# A nanobody against a cytochrome c5 family protein

Target, a cytochrome c5 family protein from Spongiibacter (possibly one domain of it): MKIWPIPVGVMLLWCAPFVGAETGKSGEEVYQAICQACHASGVGNAPVMGDPVAWSSRAEAGMEALYDHAINGLSDKGVMPPMGMCMQCSEEEVKAAVDYILEQSR

Starting nanobody (numbered sequentially, as is the target): QVQLQESGGGLVQAGGSLRLSCAVSGIIFSLAFLYWYRQAPGKQRELVAIIGLGSITNYADSAKGRFTISRDNTKNTVYLQMDNLKPEDTAVYYCNALARGGRYWGQGTQVTVSS

The two are predicted to dock like this:
């Protein structure tokens, strides 16, 4: 009964089943559901996913700026609708879609 | 000067249909994102439908399957076709455009659905 190896001493992984609210859709799922309508082919001069020149120049402002533009939208030089038109997305899901686009645009 | 003018509201019996129109001037309409909102008495304004570039659409759950947003870029007009209307659809409906320079609102049109 005393030969009990590590599994209790490392319950950190066991706390993982304590599922809080699901994070919802992945960045890829959000992208596929709505973002691709503009970002796959450049509709409305949207920066195209997979174009490293377009995305490296925008990323120079930092990730917080990219997240803010996706969530709150842009209307000064071009128009990016708030939340990418996703009515059922959380802010975290939209940020995950931004991360996905950047990952695919390296 | 940007102007949005809604029309097509009115009184209709439950189960009926209405088509709202919003004529837009003073922006490059083909590059705008168009929205319909509504506000029922005593309630907060809520988003009903969006139509974007390439006529990509999204709808509130309350509107799916009954309402259709569309646009005609040759007439600078966005539409909301509302079918199978219910008393709970009674509200002032507002047209809204997101375009270069900001977000612009119409004056609203009353839709009243009687039981």
């Amino acid at each position: 009964m005393k030969i009990w190896p590590i599994p209790v001493g490392v319950m950190l992984l066991w706390c993982a089943p304590f599922v809080g609210a699901e994070t919802g859709k992945s960045g890829e799922e959000v992208y596929q559901a709505i973002c691709q309508a503009c970002h796959a082919s450049g509709v409305g001069n949207a920066p195209v996913m997979g174009d490293p020149v377009a995305w490296s120049s925008r990323a120079e402002a930092g990730m917080e700026a990219l997240y803010d533009h996706a969530i709150n939208g842009l209307s000064d030089k071009g128009v990016m609708p708030p939340m990418g038109m996703c009515m059922q997305c959380s802010e975290e899901e939209v940020k995950a879609a931004v991360d996905y686009i950047l990952e695919q645009s390296r | 000067q940007v102007q949005l003018q809604e029309s097509g509201g009115g009184l209709v019996q439950a189960g009926g249909s209405l088509r709202l129109s919003c004529a837009v001037s003073g922006i490059i309409f083909s590059l705008a994102f168009l929205y319909w909102y509504r506000q029922a008495p005593g309630k907060q304004r809520e988003l009903v439908a969006i139509i974007g570039l390439g006529s990509i659409t999204n709808y509130a759950d309350s509107a799916k399957g009954r309402f259709t947003i569309s646009r005609d870029n040759t007439k600078n007009t966005v539409y909301l076709q509302m079918d199978n209307l219910k008393p709970e659809d009674t509200a002032v409906y507002y047209c809204n455009a997101l375009a270069r320079g900001g977000r612009y609102w119409g004056q609203g049109t009353q839709v009243t659905v009687s039981s």

All structures and changes in binding described here are computed predictions, not measurements.

Mutant 1. When Phe33 to Gly and Ile50 to Lys are modeled in the starting nanobody, the first template, the complex is greatly destabilized. In the template, Phe33 of CDR1 rests on target Val79, Pro81 and Met85, and Ile50 of CDR2 on target Met85 and Met87. The mutant has no reliable placement. Removing a ring and introducing a charge could each spoil this nonpolar patch.

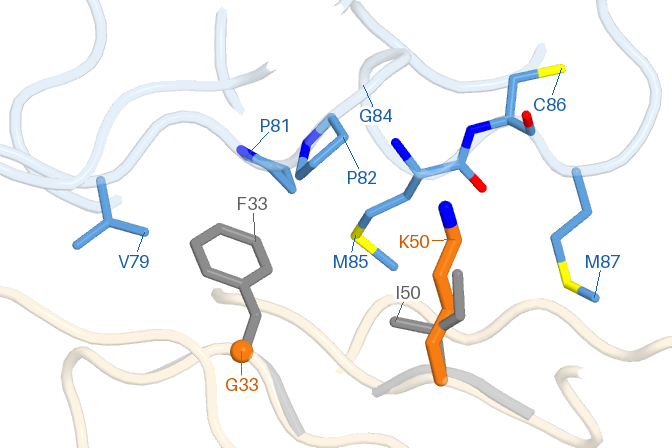
Phe33 to Gly and Ile50 to Lys, overlaid on the template's pose near target Val79, Pro81, Met85 and Met87, with old side chains gray, new ones orange and target residues blue. Only one of the repeated predictions is pictured each time, with dashes for its possible hydrogen bonds; only those that persist from model to model count as bonds in the text.

Mutant 2. Ile50 to Leu, Leu53 to Phe and Gly101 to Arg give a binder that is likely much looser than the template. No dependable pose emerges. The substitutions affect packing on the two target methionines, packing on target Val43 and a backbone hydrogen bond to target Ser75, respectively, and their effects cannot be separated.

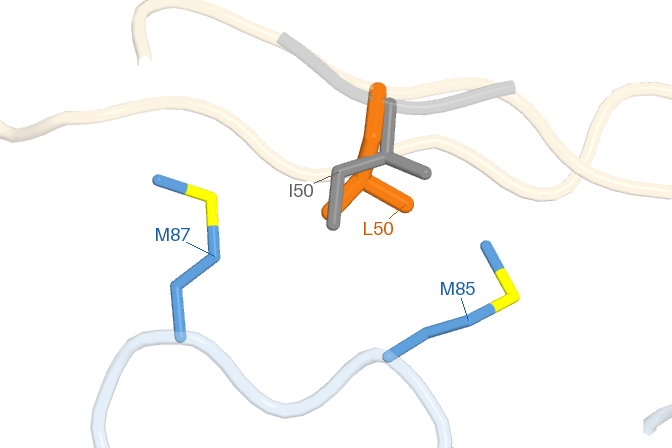
Ile50 to Leu beside target Met85 and Met87.

Mutant 3. With Asn58 to Trp, the nanobody is expected to bind far less avidly. Asn58, in CDR2, hydrogen-bonds to the backbone of target Met85 and lies against Met87. The mutant cannot be placed with confidence, plausibly because a bulky indole cannot reproduce the small amide's bond.

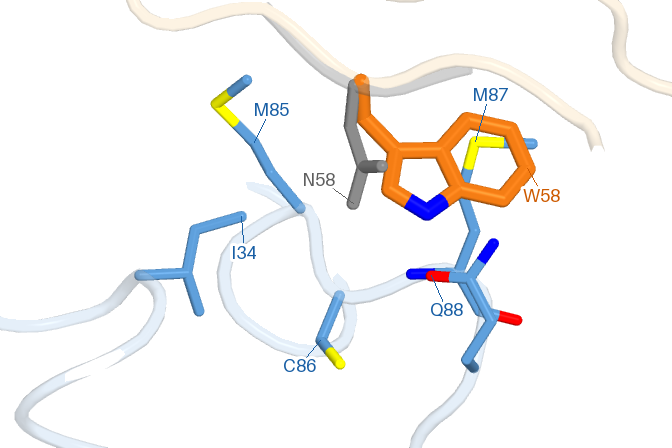
Asn58 to Trp, overlaid on the template's pose near target Met85, Met87 and Gln88.

Mutant 4. As for Ile56 to Leu, Ala99 to Asn and Arg100 to Glu, predicted binding ends up worse. Leu56 adds target Ile34 and Met85 to an existing Ala37 contact, binder Asp61 bonds to target Gln88, and position 99 stays peripheral. In CDR3, Arg100 bonds to the backbone of target Asp76 and leans on Lys77, whereas Glu100 shifts to Gly78 and Val79. Binder Gly101 also loses its bond to target Ser75, so the disturbed loop may outweigh the gains.

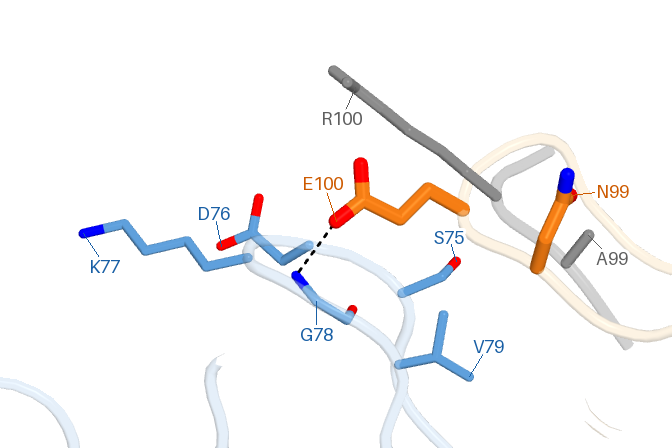
Arg100 to Glu and Ala99 to Asn beside target Ser75 through Val79.

Mutant 5. Modeling Phe33 to Met with Gly102 to Val strongly destabilizes the complex. Met33 keeps the ring's three partners, and position 102 loses only a glancing touch on target Ser75. Nearby packing shifts, however: binder Leu98 trades target Val79 and Pro81 for Pro82, Leu53 trades Val43 for Val79, and Ile56 gains Met85. A flexible methionine may seat the interface less well than a ring, though Val102 could also be responsible.

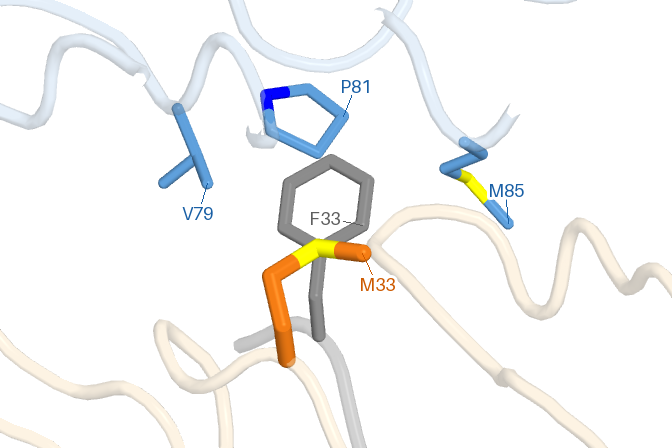
Phe33 to Met beside target Val79, Pro81 and Met85.

Mutant 6. Tyr59 to Asn together with Arg103 to Pro likely leaves the binder much looser than the template. Tyr59 bonds to target Gln88 through its backbone, and Arg103 only grazes target Pro82. The mutant has no reliable pose, which these contacts do not explain, although proline might distort CDR3.

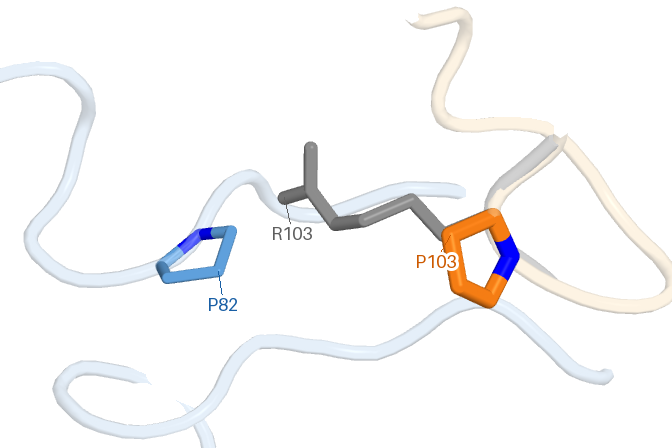
Arg103 to Pro, overlaid on the template's pose near target Pro82.

Mutant 7. With Leu98 to Trp, Gly101 to Thr and Arg103 to Ser, the model suggests far less avid binding. Leu98, in CDR3, touches target Val79 and Pro81; Trp98 covers Gly73, Ser75, Pro81 and Pro82 and bonds to the Met80 backbone. Thr101, however, loses the backbone bond to target Ser75, and Ser103 has no lasting contact. Glycine may allow a loop shape that threonine resists.

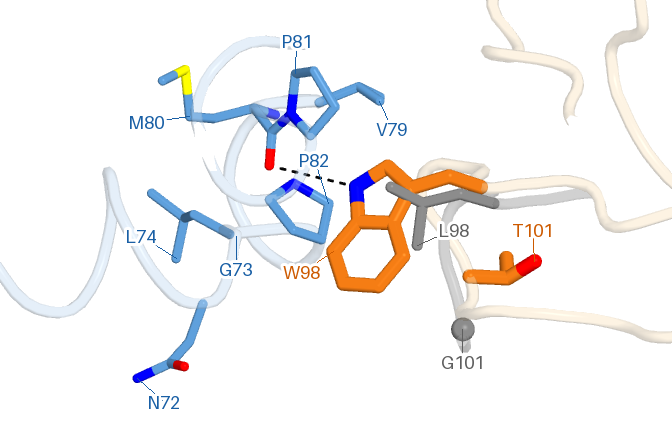
Leu98 to Trp and Gly101 to Thr near target Gly73, Met80, Pro81 and Pro82.

Mutant 8. For Ile51 to Leu with Gly52 to Glu, computed binding ends up far worse. Both original CDR2 residues merely brush target Met85, yet no convincing pose survives. One possibility is that position 52 has no room for a charged side chain beside this methionine.

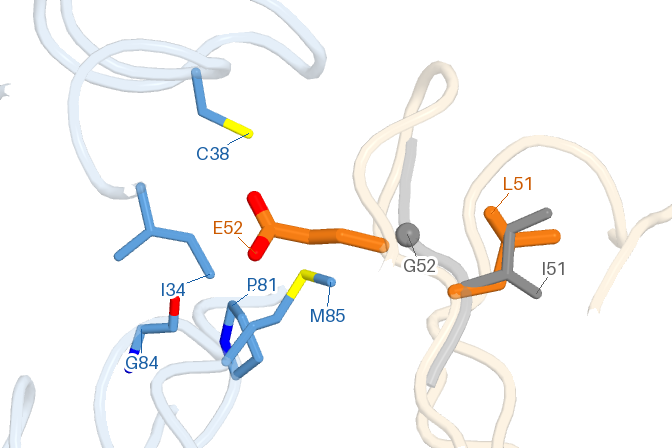
Gly52 to Glu and Ile51 to Leu, overlaid on the template's pose near target Ile34, Cys38 and Met85.

Mutant 9. When Leu98 to Tyr is modeled, the complex is stabilized. Tyrosine keeps target Val79 and Pro81, extends to Gly73, Leu74, Ser75 and Pro82, and hydrogen-bonds to the Leu74 backbone. Binder Asn58 also gains a bond to target Gln88. A broad ring with a polar group appears to suit a loop offering both prolines and exposed backbone. This mutant becomes the template.

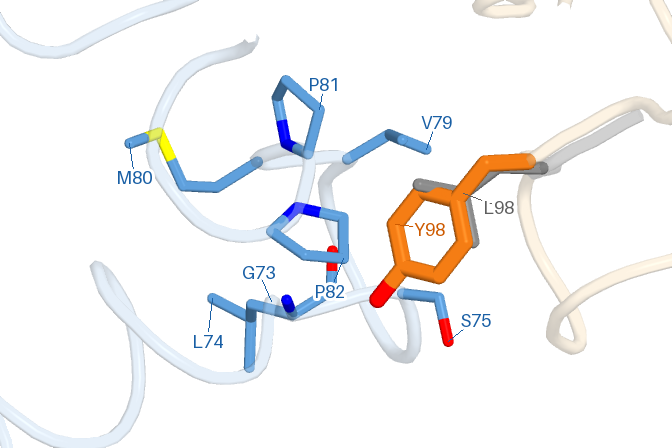
Leu98 to Tyr beside target Gly73, Leu74, Ser75, Val79, Pro81 and Pro82.

Mutant 10. Leu53 to Pro and Tyr98 to Trp yield a binder likely tighter than the new template. Trp98 gives up target Val79 but bonds to the backbones of both Leu74 and Met80. Position 53 moves from target Val43 to Gly44, which binder Leu31 now also touches, while the Asn58 bond to Gln88 disappears. Both substitutions are carried forward, with neither one's share known. The result suggests that mutant 7 suffered from its other substitutions rather than from tryptophan.

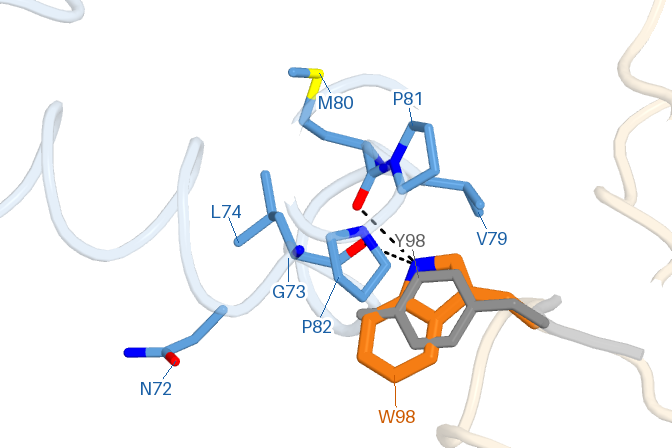
Tyr98 to Trp beside target Gly73, Leu74, Met80, Pro81 and Pro82.

Mutant 11. With Ile50 to Phe, the nanobody is predicted to hold the target far less avidly. The ring still meets target Met85 and Met87, but binder Asn58 loses its bond to the Met85 backbone. The extra bulk probably disturbs a close fit, even though the side chain remains nonpolar.

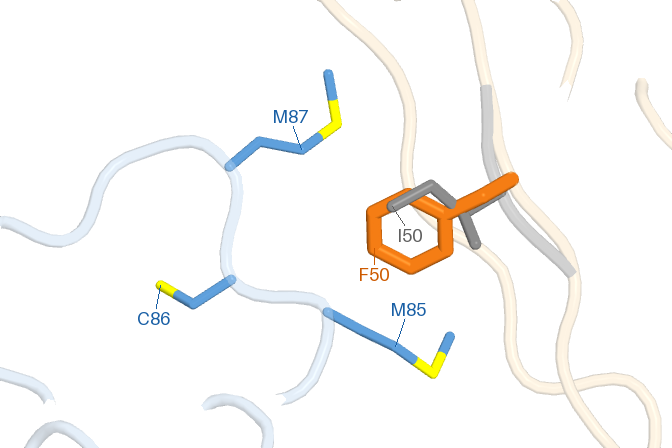
Ile50 to Phe beside target Met85, Cys86 and Met87.

Mutant 12. As for Phe33 to Leu, modeled binding ends up worse. Leucine retains target Pro81 and Met85 but no longer reaches Val79, and binder Trp98 loses its bond to target Leu74. Together with mutants 1 and 5, this suggests that the ring both fills the patch and helps position residue 98.

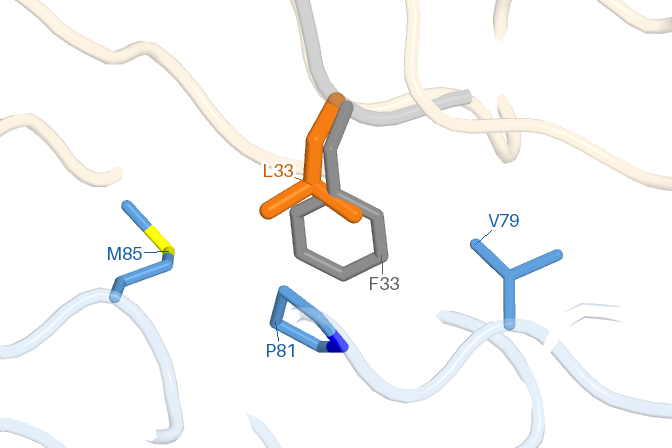
Phe33 to Leu beside target Val79, Pro81 and Met85.

Mutant 13. Modeled together, Leu31 to Ser, Arg100 to Ser and Gly101 to Arg destabilize the complex. The packing of residue 31 on target Gly44 is lost, as are the CDR3 bonds to the backbones of target Asp76 and Ser75. Only faint contacts replace them, so an arginine one position along apparently cannot make up the loss.

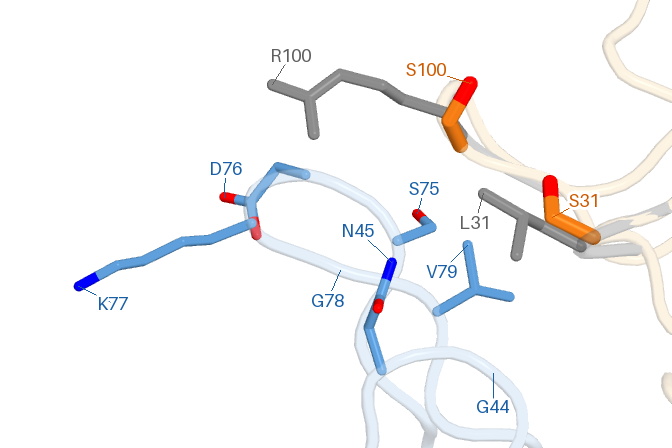
Arg100 to Ser and Leu31 to Ser near target Gly44, Ser75, Asp76 and Val79.

Mutant 14. Ile28 to Asp, Ile56 to Pro and Tyr59 to Phe make the binder likely tighter than the template. Position 28, in CDR1, has no stable target contact before or after, and Pro56 rests on target Ala37 and Met85, as Ile56 does by this stage. Phe59 restores the backbone bond to target Gln88, which has lapsed in the template. That bond or a stiffer CDR2 may help, but no substitution is tested alone. All three enter the template.

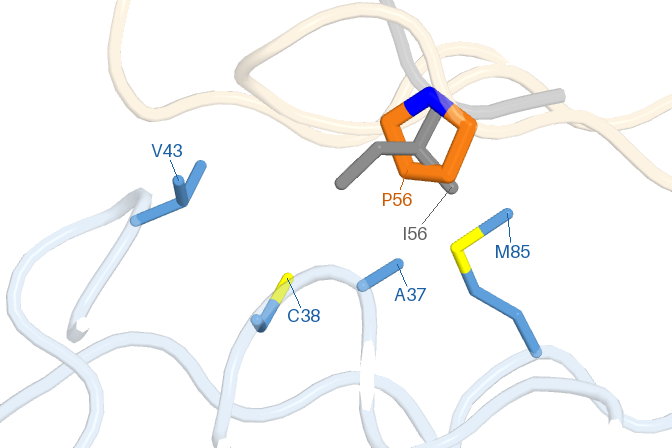
Ile56 to Pro beside target Ala37, Cys38, Val43 and Met85.

Mutant 15. With Asn58 to Phe, the binder may well bind less avidly, by prediction. The ring lies against target Met87 and Gln88 but cannot hydrogen-bond to the Met85 backbone. The added packing seems a poor exchange for that bond.

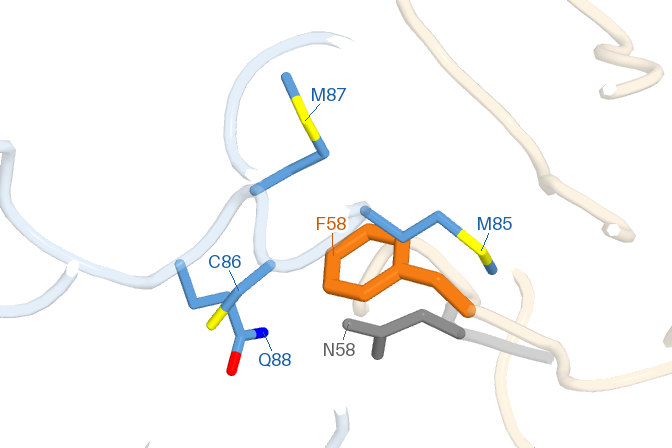
Asn58 to Phe beside target Met85, Met87 and Gln88.

Mutant 16. As for Leu31 to Arg with Asn58 to Lys, predicted binding ends up worse. Arg31 leaves target Gly44 and only skims Asn45 and Val79. Lys58 touches target Ile34 and Met87 but lacks the Met85 bond, and a new contact between binder Arg100 and target Lys77 does not appear to compensate. The template stands.

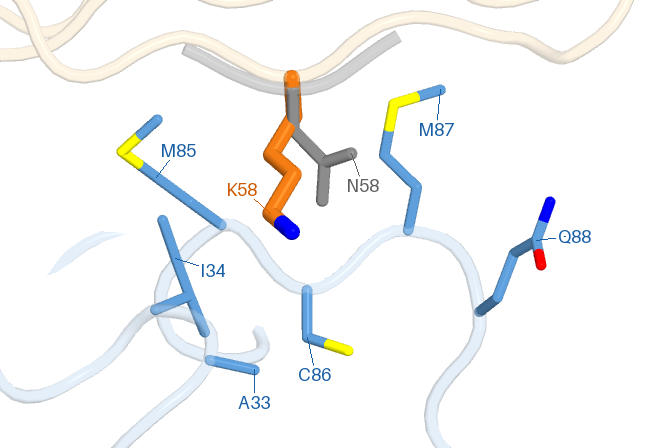
Asn58 to Lys beside target Ile34, Met85 and Met87.

The best design is mutant 14, which has a confidently modeled interface and is predicted to bind far better than the starting nanobody. It carries Ile28 to Asp, Leu53 to Pro, Ile56 to Pro, Tyr59 to Phe and Leu98 to Trp.

Its sequence: QVQLQESGGGLVQAGGSLRLSCAVSGIDFSLAFLYWYRQAPGKQRELVAIIGPGSPTNFADSAKGRFTISRDNTKNTVYLQMDNLKPEDTAVYYCNAWARGGRYWGQGTQVTVSS

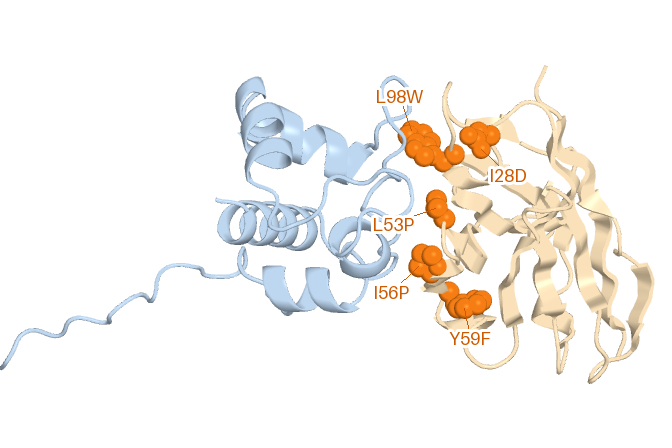
The whole final complex, with the target pale blue, the binder pale orange and side chains that differ from the start as orange spheres.

The predictions favor a binder that combines closely fitted nonpolar packing with hydrogen bonds to the target's loop backbone. Binder position 98 prefers a large aromatic residue with a polar group, tyrosine or tryptophan, covering target Gly73 to Ser75, Pro81 and Pro82. Position 33 prefers phenylalanine against target Val79, Pro81 and Met85, and position 50 isoleucine against Met85 and Met87, which binder Leu47 also touches. Position 58 prefers asparagine, bonded to the Met85 backbone.

Evidence from combined substitutions, which is less certain, supports keeping binder Arg100 and Gly101 for their bonds to target Asp76 and Ser75, and Leu31 against target Gly44. Prolines at binder positions 53 and 56 and phenylalanine at 59 are accommodated. The models disfavor losing the ring at 33, adding bulk at 50 or 58, placing charges beside the target's methionines, and trading bonds to its backbone for extra packing.